Client: An arginine stands out from one of this target's strands, with other basic side chains nearby. The protein is a RelE/ParE family toxin of a type II toxin-antitoxin system, from Candidatus Uhrbacteria.

The target sequence is: MFQVFISDDAGEFVRSLPKDAREKMKDIFRALQFYPQTKHLRMKKLTGQEVFRIRVGRYRILCEIDGKMCRIDINAINDRKDVYR

The starting antibody Fv is: VH: EVQLQESGPSLVKPSQTLSLTCSVTGDSVTSIYWSWIRKFPGNKLEYMGYINYNGNTYYHPSLKSRISITRDTSKNQYYLQLNSVTTEDTATYYCARLSRGYWGQGTSVTVSS VL: DIVLTQSPATLSVTPGDSVSLSCRASQSVEELLHWYQQKSHESPRLLIKYISNRMSGIPSRFSGSGSGTDFTLSINSVETEDFGMYFCQQSLQDPKTFGGGTKLEIK

The two are predicted to dock like this:
């Protein structure tokens, strides 16, 4: 089972979200513990370096998955509205 | 806290091999992607390559015939070897865990006769 | 290789000014665009990753925006410790590449 680590910045972002969005993010982080049994998540591999994007409504979670260490790092959460300004 | 420290010669003669060591504390070199980057005079940064968790390597195409990146997991170190150096290889060399923004302090290498 | 073109090459400002630094990619780098600061005699410091995500300890006066091929690092009210080199870097495609840099200097 994978350990999921959340960066300080991503954690702060999640804490600032409306309750519904925050709970959905937490559900996704729990589901990631069962990687690769995560076909219900809208995941796309962005590079050969184990970087993945997960789409959650208008939000994008960027994470790294280390299969050998069974570790997932949530590196960033982008809001599509903010990055296109 | 993850720390990286480069070590090796500061002066290398042309045609020789440059060998550098990156010593890592606070993380394992068997974790994902450990990189070498160099900065030329004039502030140009060049990504040289990496070694990943399973020991596979990637090398910049312009360096592929001359570069080798290896590791020693028992010492928690990884290494750069650059063969047949010229004065154009004069640069500051950094080891880095790039996706997390961890960089060594850099080591200045001059290639001169 | 994906070429990152930064402009301007040099930006001369007075502390308190607000500035924008441009990075343009030769092809889409999606969201894998990052910004570094490098001061004299220091290692590069990661400021912002994935377009807009400030690293821990980076002041809120730094912000990033953009998409695909056009990206901006903004510094609201430049402080004296902000002078130095700024590089963008893409990690979508190997080889990873850096921009040529923008030097932020005192006017």
């Amino acid at each position: 089972m994978f350990q999921v680590f959340i960066s300080d910045d991503a954690g702060e972002f999640v804490r600032s979200l409306p309750k519904d969005a925050r709970e959905k993010m937490k559900d996704i982080f729990r589901a990631l513990q069962f990687y690769p049994q995560t076909k219900h998540l809208r995941m796309k591999k962005l590079t050969g370096q184990e970087v993945f994007r997960i789409r959650v409504g208008r939000y994008r979670i960027l994470c790294e998955i280390d299969g050998k260490m069974c570790r997932i790092d949530i590196n960033a959460i982008n809001d599509r509205k903010d990055v296109y300004r | 806290e993850v720390q990286l420290q480069e070590s090796g010669p500061s002066l290398v003669k042309p045609s020789q091999t440059l060998s550098l060591t990156c010593s890592v504390t606070g993380d394992s070199v068997t974790s994902i992607y450990w990189s070498w980057i160099r900065k030329f005079p004039g502030n140009k940064l060049e990504y040289m390559g990496y070694i990943n968790y399973n020991g596979n390597t990637y090398y910049h195409p312009s360096l592929k015939s001359r570069i080798s990146i290896t590791r020693d997991t028992s010492k928690n170190q990884y290494y750069l070897q650059l063969n047949s150096v010229t004065t154009e290889d004069t640069a500051t060399y950094y080891c880095a865990r790039l996706s997390r923004g961890y960089w060594g302090q850099g080591t200045s290498v001059t290639v001169s006769s | 290789d994906i070429v990152l073109t930064q402009s301007p090459a040099t930006l001369s400002v007075t502390p308190g000014d607000s500035v924008s630094l441009s990075c343009r990619a030769s092809q889409s780098v999606e969201e894998l665009l990052h910004w570094y600061q490098q001061k004299s005699h220091e290692s590069p410091r990661l400021l912002i990753k994935y377009i807009s995500n400030r690293m821990s300890g980076i002041p809120s006066r730094f912000s990033g925006s953009g998409s695909g091929t056009d990206f901006t690092l903004s510094i609201n009210s430049v402080e004296t410790e902000d002078f130095g080199m700024y590089f963008c870097q893409q990690s979508l495609q190997d080889p990873k590449t850096f921009g040529g840099g923008t030097k932020l200097e005192i006017k």

Consultant: Every structure and outcome here is computed, with no laboratory measurement behind it. Numbering is sequential along each chain. Antibody residues are labelled heavy-chain or light-chain; the others belong to the target.

Client: Light-chain Ser52, in CDR-L2, grazes Asn78 and Val83. Does Ser52Glu make a stronger or weaker binder?

Consultant: Stronger, by prediction, so it becomes the incumbent. The glutamate rests against Asn78 and hydrogen-bonds to the Asp79 backbone, probably thanks to its longer reach. Light-chain Lys49 also gains a salt bridge to Asp9.

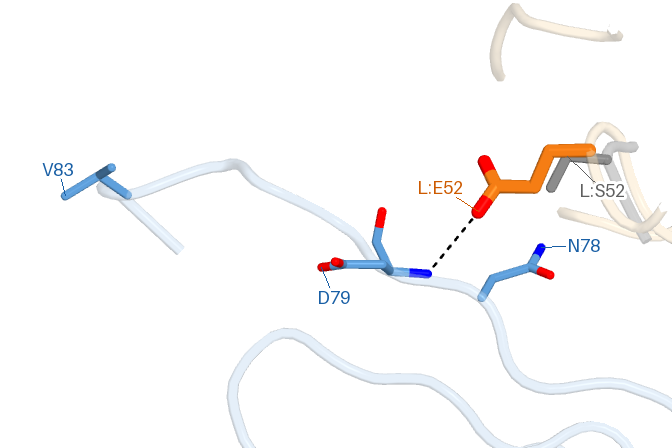
Light-chain Ser52Glu near Asn78, Asp79 and Val83, with the old side chain gray, the new one orange and target residues blue. Only one of the repeated predictions is pictured each time, with dashes for its possible hydrogen bonds; the description keeps to bonds found in a majority of the models.

Client: Heavy-chain Thr30 has no steady contact, while light-chain Tyr50 lies against Leu62, Asn75 and Ala76, its backbone bonding to Asn78. What do you anticipate from heavy-chain Thr30Trp with light-chain Tyr50Gln?

Consultant: A steep predicted decline, with no reliable placement on the target. Losing the ring over that nonpolar patch may be responsible, but the replacements cannot be separated.

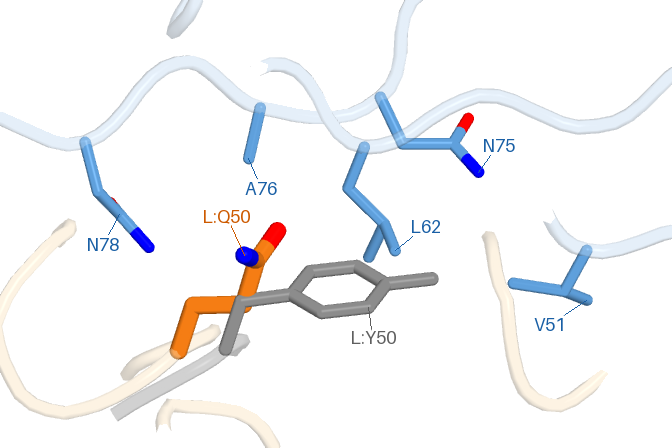
Light-chain Tyr50Gln with Val51, Leu62, Asn75, Ala76 and Asn78.

Client: Heavy-chain Ile32 brushes Gln49, Glu64, Asp66 and Asp73; light-chain Leu32 brushes Leu46, Thr47 and Val51. Is heavy-chain Ile32Tyr with light-chain Leu32Thr preferred over the incumbent?

Consultant: Yes, it is modelled to bind better, and both are kept. The tyrosine lies along Glu64, Asp66, Arg71 and Asp73, hydrogen-bonding to Asp73 and, through backbone, to Asp66. The threonine remains marginal. A hydroxyl-bearing ring plausibly suits this acidic surface, though neither replacement is tested alone.

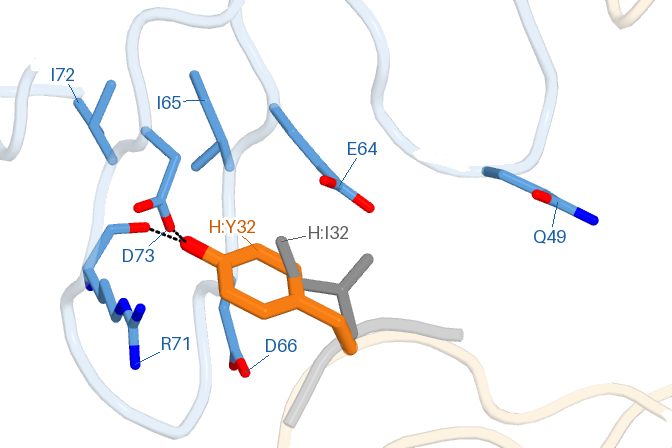
Heavy-chain Ile32Tyr with Glu64, Asp66, Arg71 and Asp73.

Client: Light-chain Glu30, in CDR-L1, forms salt bridges with Lys44 and Arg53. Does Glu30Tyr reduce binding?

Consultant: Yes, sharply, in the prediction. The antibody adopts a different pose, with the tyrosine against Leu46, Val51 and Leu62. Nonpolar contact apparently cannot replace the charge pairing.

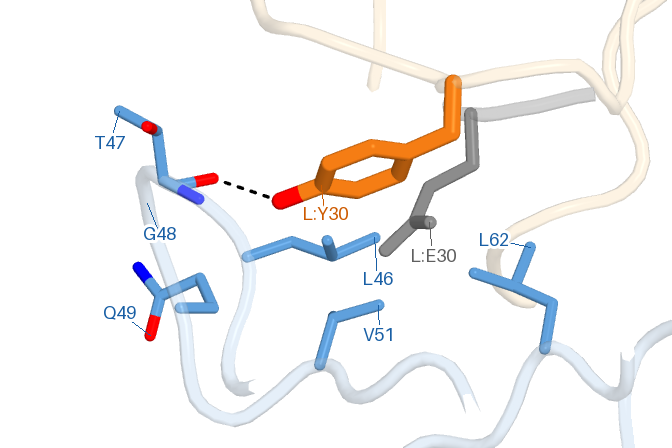
Light-chain Glu30Tyr near Leu46, Val51 and Leu62, with the old binder laid onto the new pose.

Client: Heavy-chain Tyr50, in CDR-H2, leans on Gln49. Is the Tyr50Met variant going to bind worse?

Consultant: Yes, it is predicted to be worse. Methionine only skims Gln49, and heavy-chain Tyr33 loses a hydrogen bond to Glu50. The cost may lie in disturbing neighbours.

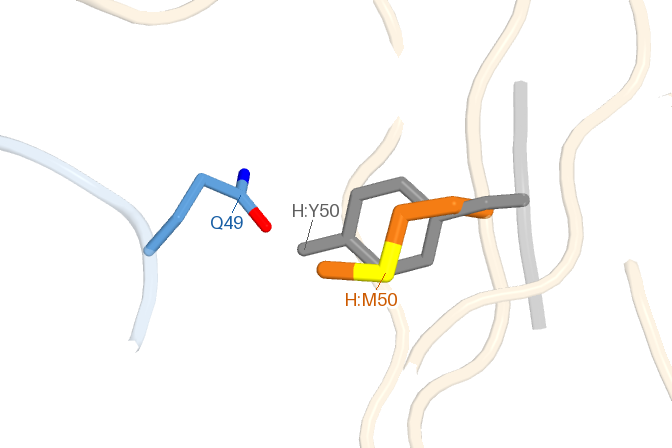
Heavy-chain Tyr50Met beside Gln49.

Client: Light-chain Asp94, in CDR-L3, makes only slight contact with Gln49. Is Asp94Leu an upgrade?

Consultant: No, a predicted downgrade. Leucine merely grazes Thr47 and Gly48, while the bond from heavy-chain Tyr33 to Glu50 and the bridge from light-chain Lys49 to Asp9 disappear. The local contacts do not explain why.

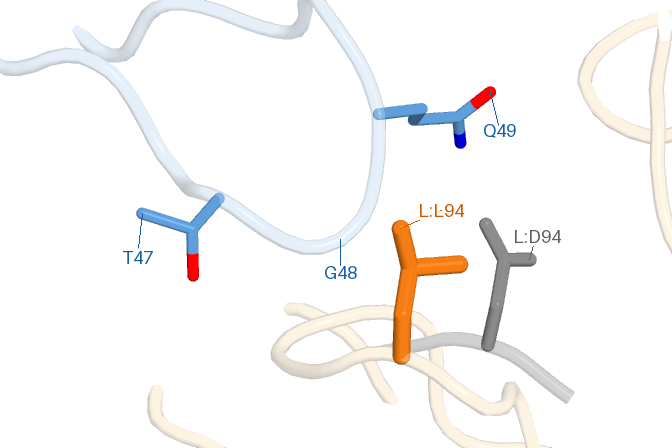
Light-chain Asp94Leu with Thr47, Gly48 and Gln49.

Client: Heavy-chain Asp27 has no stable contact, and light-chain Glu30 still pairs with Lys44 and Arg53. Is heavy-chain Asp27Leu with light-chain Glu30Met stronger or weaker?

Consultant: Much weaker, as modelled. The pose shifts, the leucine stays out of contact, and the methionine settles against Leu46. The lost light-chain charge is the likelier cause, although this pairing cannot prove it.

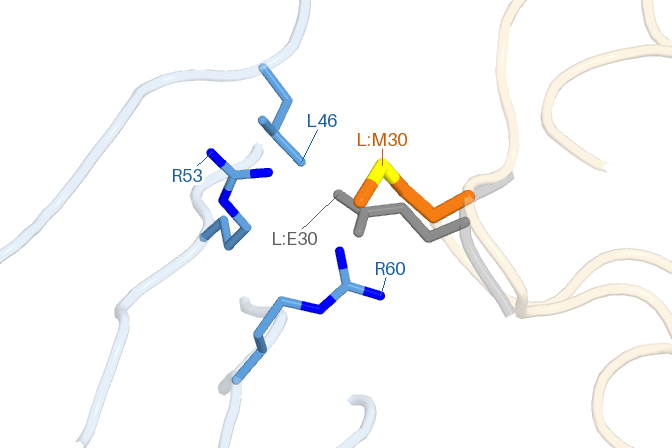
Light-chain Glu30Met near Leu46, Arg53 and Arg60, with the old binder laid onto the new pose.

Client: Light-chain Leu92, in CDR-L3, sits against Leu46. What would you expect from Leu92Glu?

Consultant: A predicted improvement, making this the incumbent. The glutamate forms a salt bridge with Arg53, suggesting that charge is worth more here than nonpolar contact. The pose shifts too: heavy-chain Thr30 now hydrogen-bonds to Lys68, and heavy-chain Tyr32 gives up its Asp73 bond and bonds anew to Asp66.

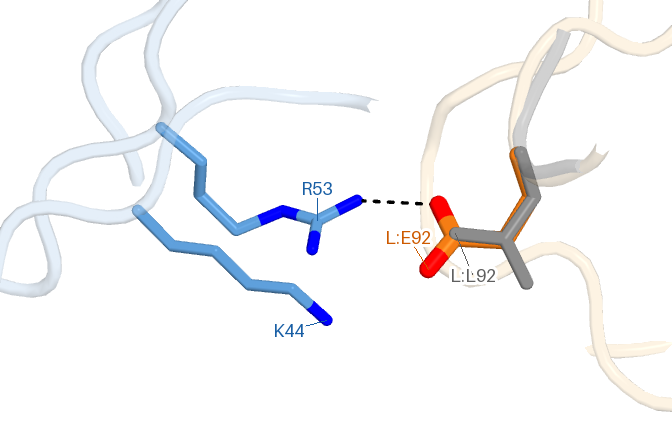
Light-chain Leu92Glu near Lys44 and Arg53, with the old binder laid onto the new pose.

Client: Light-chain Glu31 lies against Arg53 and Leu62 and forms a salt bridge with the arginine. Would Glu31Trp be preferred?

Consultant: No, the incumbent is predicted to bind far better. Tryptophan lies against Arg60 and Arg80 instead. Rings can stack with arginines, but that seems poor compensation for the bridge to Arg53.

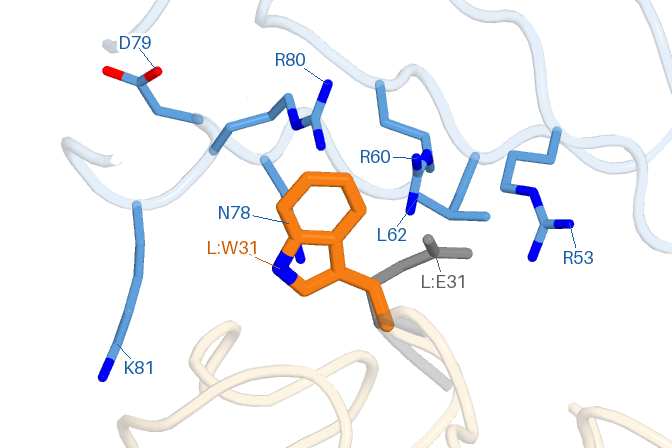
Light-chain Glu31Trp with Arg53, Arg60, Leu62 and Arg80.

Client: Heavy-chain Tyr33, in CDR-H1, covers Gly48, Gln49 and Glu50, hydrogen-bonding to Lys45 and, through backbone, to Glu50. Does Tyr33Asp reduce binding?

Consultant: Yes, the computed loss is large. Aspartate gives up those contacts and puts negative charge near Glu50. Lost coverage of the loop and repulsion probably both contribute.

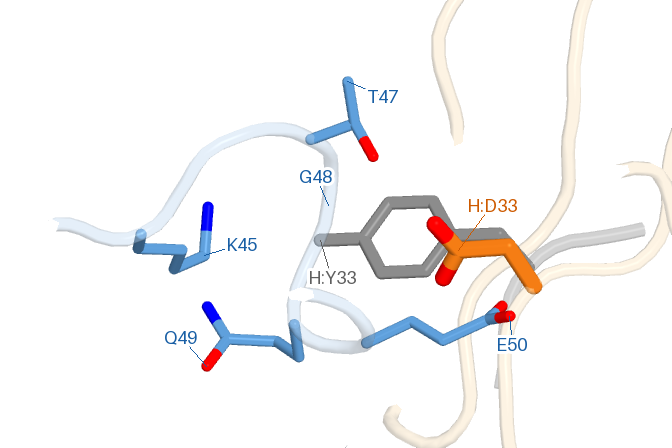
Heavy-chain Tyr33Asp with Lys45, Gly48, Gln49 and Glu50.

Client: In the current pose, light-chain Glu30 rests on Arg53 and pairs with Arg55. Will Glu30Ile bind worse?

Consultant: Yes, according to the prediction. Isoleucine only brushes Arg53 and Arg80, and light-chain Glu92 loses its bridge to Arg53. Every uncharged replacement here points to a need for the acid.

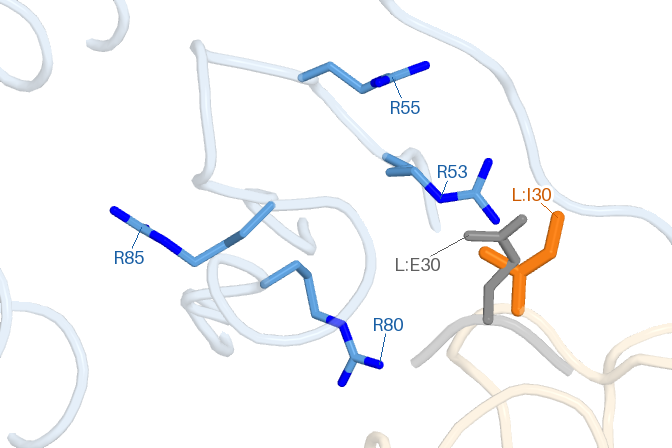
Light-chain Glu30Ile with Arg53, Arg55 and Arg80.

Client: Heavy-chain Thr30 bonds to Lys68; light-chain Tyr50 covers Leu62 and Ala76 and keeps its backbone bond to Asn78. Is heavy-chain Thr30Ser with light-chain Tyr50Lys an upgrade?

Consultant: No, a severe predicted downgrade, without a trustworthy pose. Serine retains a hydroxyl, so I suspect the lysine, which removes the ring and brings positive charge near the target's arginines. Neither replacement is isolated, however.

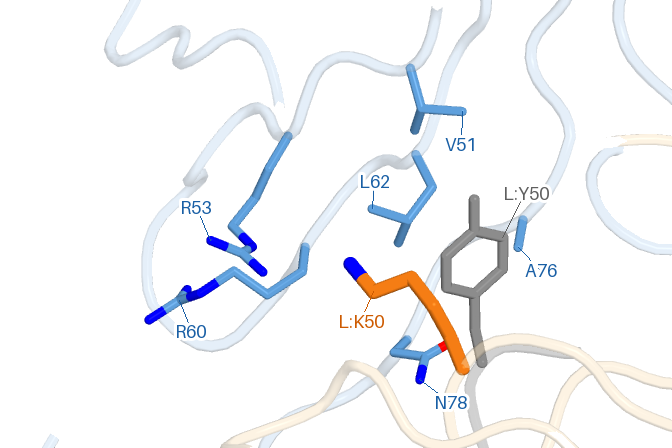
Light-chain Tyr50Lys near Arg53, Leu62, Ala76 and Asn78, with the variant laid onto the earlier design's pose.

Client: Take that same light-chain tyrosine, over Leu62 and Ala76 and bonded to Asn78. Is Tyr50His alone stronger or weaker?

Consultant: Weaker, by prediction. Histidine still meets Leu62 and Ala76, but the backbone bond to Asn78 is gone. A smaller, more polar ring seems to seat the loop less well.

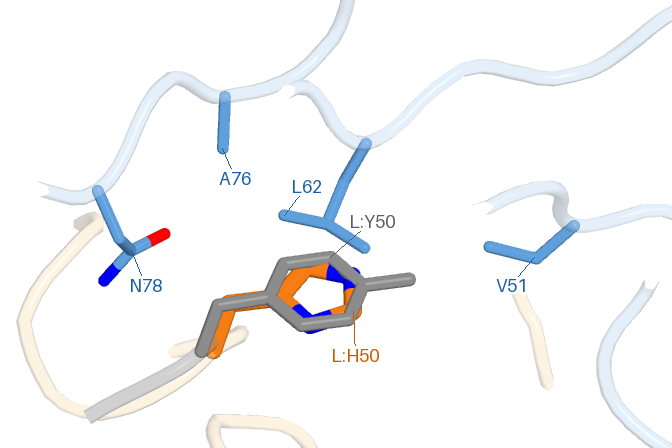
Light-chain Tyr50His with Val51, Leu62, Ala76 and Asn78.

Client: Heavy-chain Tyr50 now touches Gly48, and heavy-chain Ser99, in CDR-H3, hydrogen-bonds to Glu50 and Glu64. What do you anticipate from Tyr50Gly with Ser99Asp?

Consultant: Essentially no predicted change, so the incumbent stays. Glycine makes no lasting contact, and aspartate sits against the like-charged Glu64. That looks unfavorable, but heavy-chain Ser31 gains contact with Met69, and heavy-chain Tyr32 with Glu64 and Ile65, perhaps compensating.

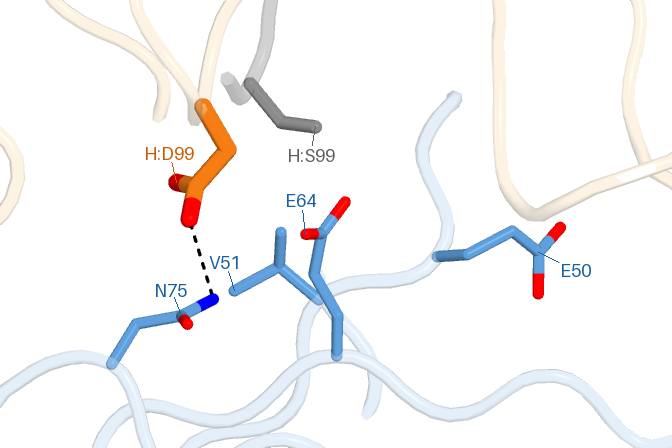
Heavy-chain Ser99Asp with Glu50, Val51, Glu64 and Asn75.

Client: Light-chain Ser91 has a backbone bond to Gln49, and light-chain Asp94 grazes Thr47 and Gly48. Would Ser91Thr with Asp94Gln be preferred?

Consultant: No, the incumbent is expected to bind better. Both new residues keep the old contacts, but light-chain Lys96 loses its hydrogen bond to the Thr47 backbone. The effect may be indirect and cannot be assigned to either replacement.

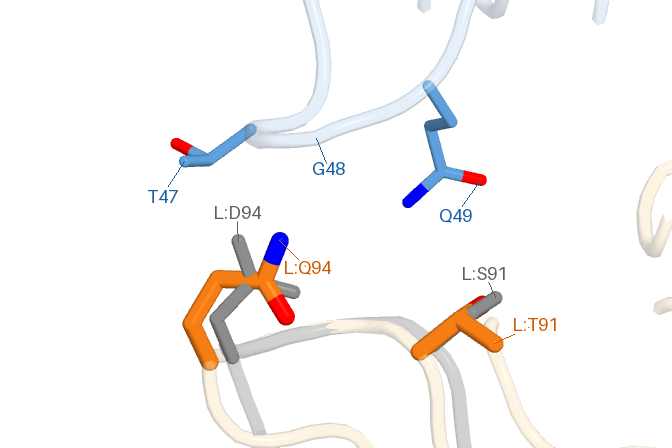
Light-chain Asp94Gln and Ser91Thr with Thr47, Gly48 and Gln49.

Client: With heavy-chain Tyr50 resting on Gly48, does Tyr50His reduce binding?

Consultant: Yes, greatly, as computed. Histidine hydrogen-bonds to the Gly48 backbone, while heavy-chain Thr30 loses its bond to Lys68 and heavy-chain Tyr32 rearranges. Similar changes accompany the glycine variant, which holds level, so the contacts do not explain this drop.

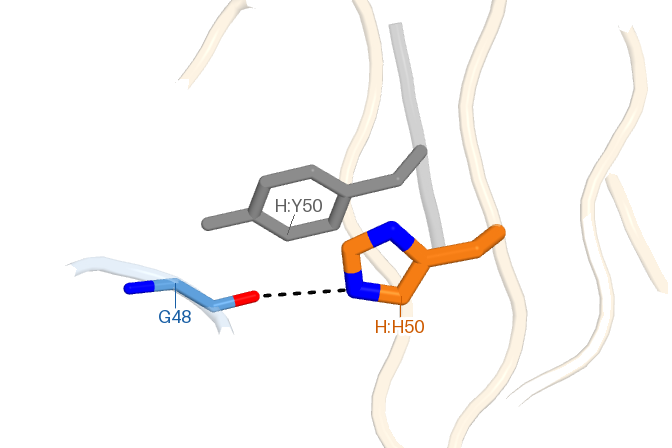
Heavy-chain Tyr50His beside Gly48.

Client: Heavy-chain Arg97, in CDR-H3, forms salt bridges with Glu50 and Glu64. Is Arg97Val going to bind worse?

Consultant: Yes, it is modelled as worse. Valine finds no steady partner, and heavy-chain Tyr32 loses its bond to Asp66. This acidic patch appears to call for a long, positive side chain.

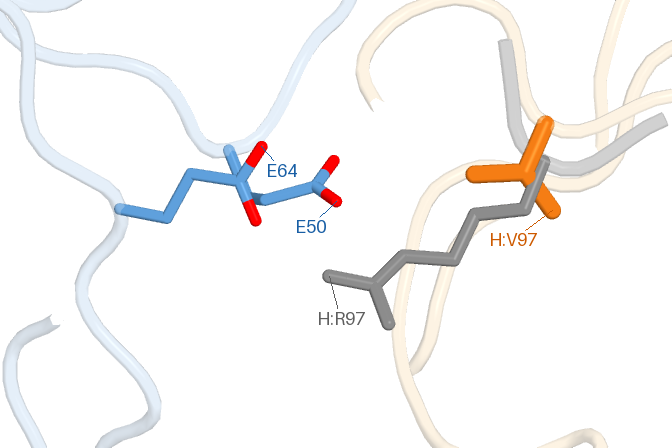
Heavy-chain Arg97Val with Glu50 and Glu64.

Client: Which design comes out best overall?

Consultant: The one carrying heavy-chain Ile32Tyr and light-chain Leu32Thr, Ser52Glu and Leu92Glu. It is predicted to bind far better than the start, with a confidently modelled interface.

Its sequence is: VH: EVQLQESGPSLVKPSQTLSLTCSVTGDSVTSYYWSWIRKFPGNKLEYMGYINYNGNTYYHPSLKSRISITRDTSKNQYYLQLNSVTTEDTATYYCARLSRGYWGQGTSVTVSS VL: DIVLTQSPATLSVTPGDSVSLSCRASQSVEETLHWYQQKSHESPRLLIKYIENRMSGIPSRFSGSGSGTDFTLSINSVETEDFGMYFCQQSEQDPKTFGGGTKLEIK

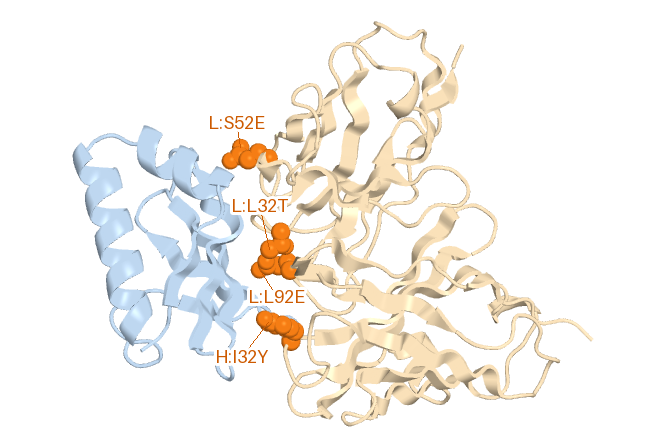
The whole final complex, with the target pale blue, the binder pale orange and side chains that differ from the start as orange spheres.

Client: What does this target want from a binder?

Consultant: The predictions favor matching charge patch by patch. Arg53 and Arg55 call for glutamates at light-chain positions 30, 31 and 92. The acidic Glu50, Glu64 and Asp73 are met by heavy-chain Arg97 and Arg100, though only the former is tested.

They also favor tyrosines at light-chain position 50, over Leu62 and Ala76, at heavy-chain position 33, along the Gly48 to Glu50 loop, and probably at heavy-chain position 32, beside Asp66. Light-chain Glu52 helps when introduced, although it has no firm contact in the final pose.

They disfavor swapping the glutamates facing the arginines for nonpolar or aromatic residues, shrinking the tyrosines at light-chain 50 or heavy-chain 33, and removing the charge of heavy-chain Arg97. Heavy-chain Tyr50 and light-chain Asp94 are best left alone too: their contacts are modest, yet no variant at either position improves predicted binding.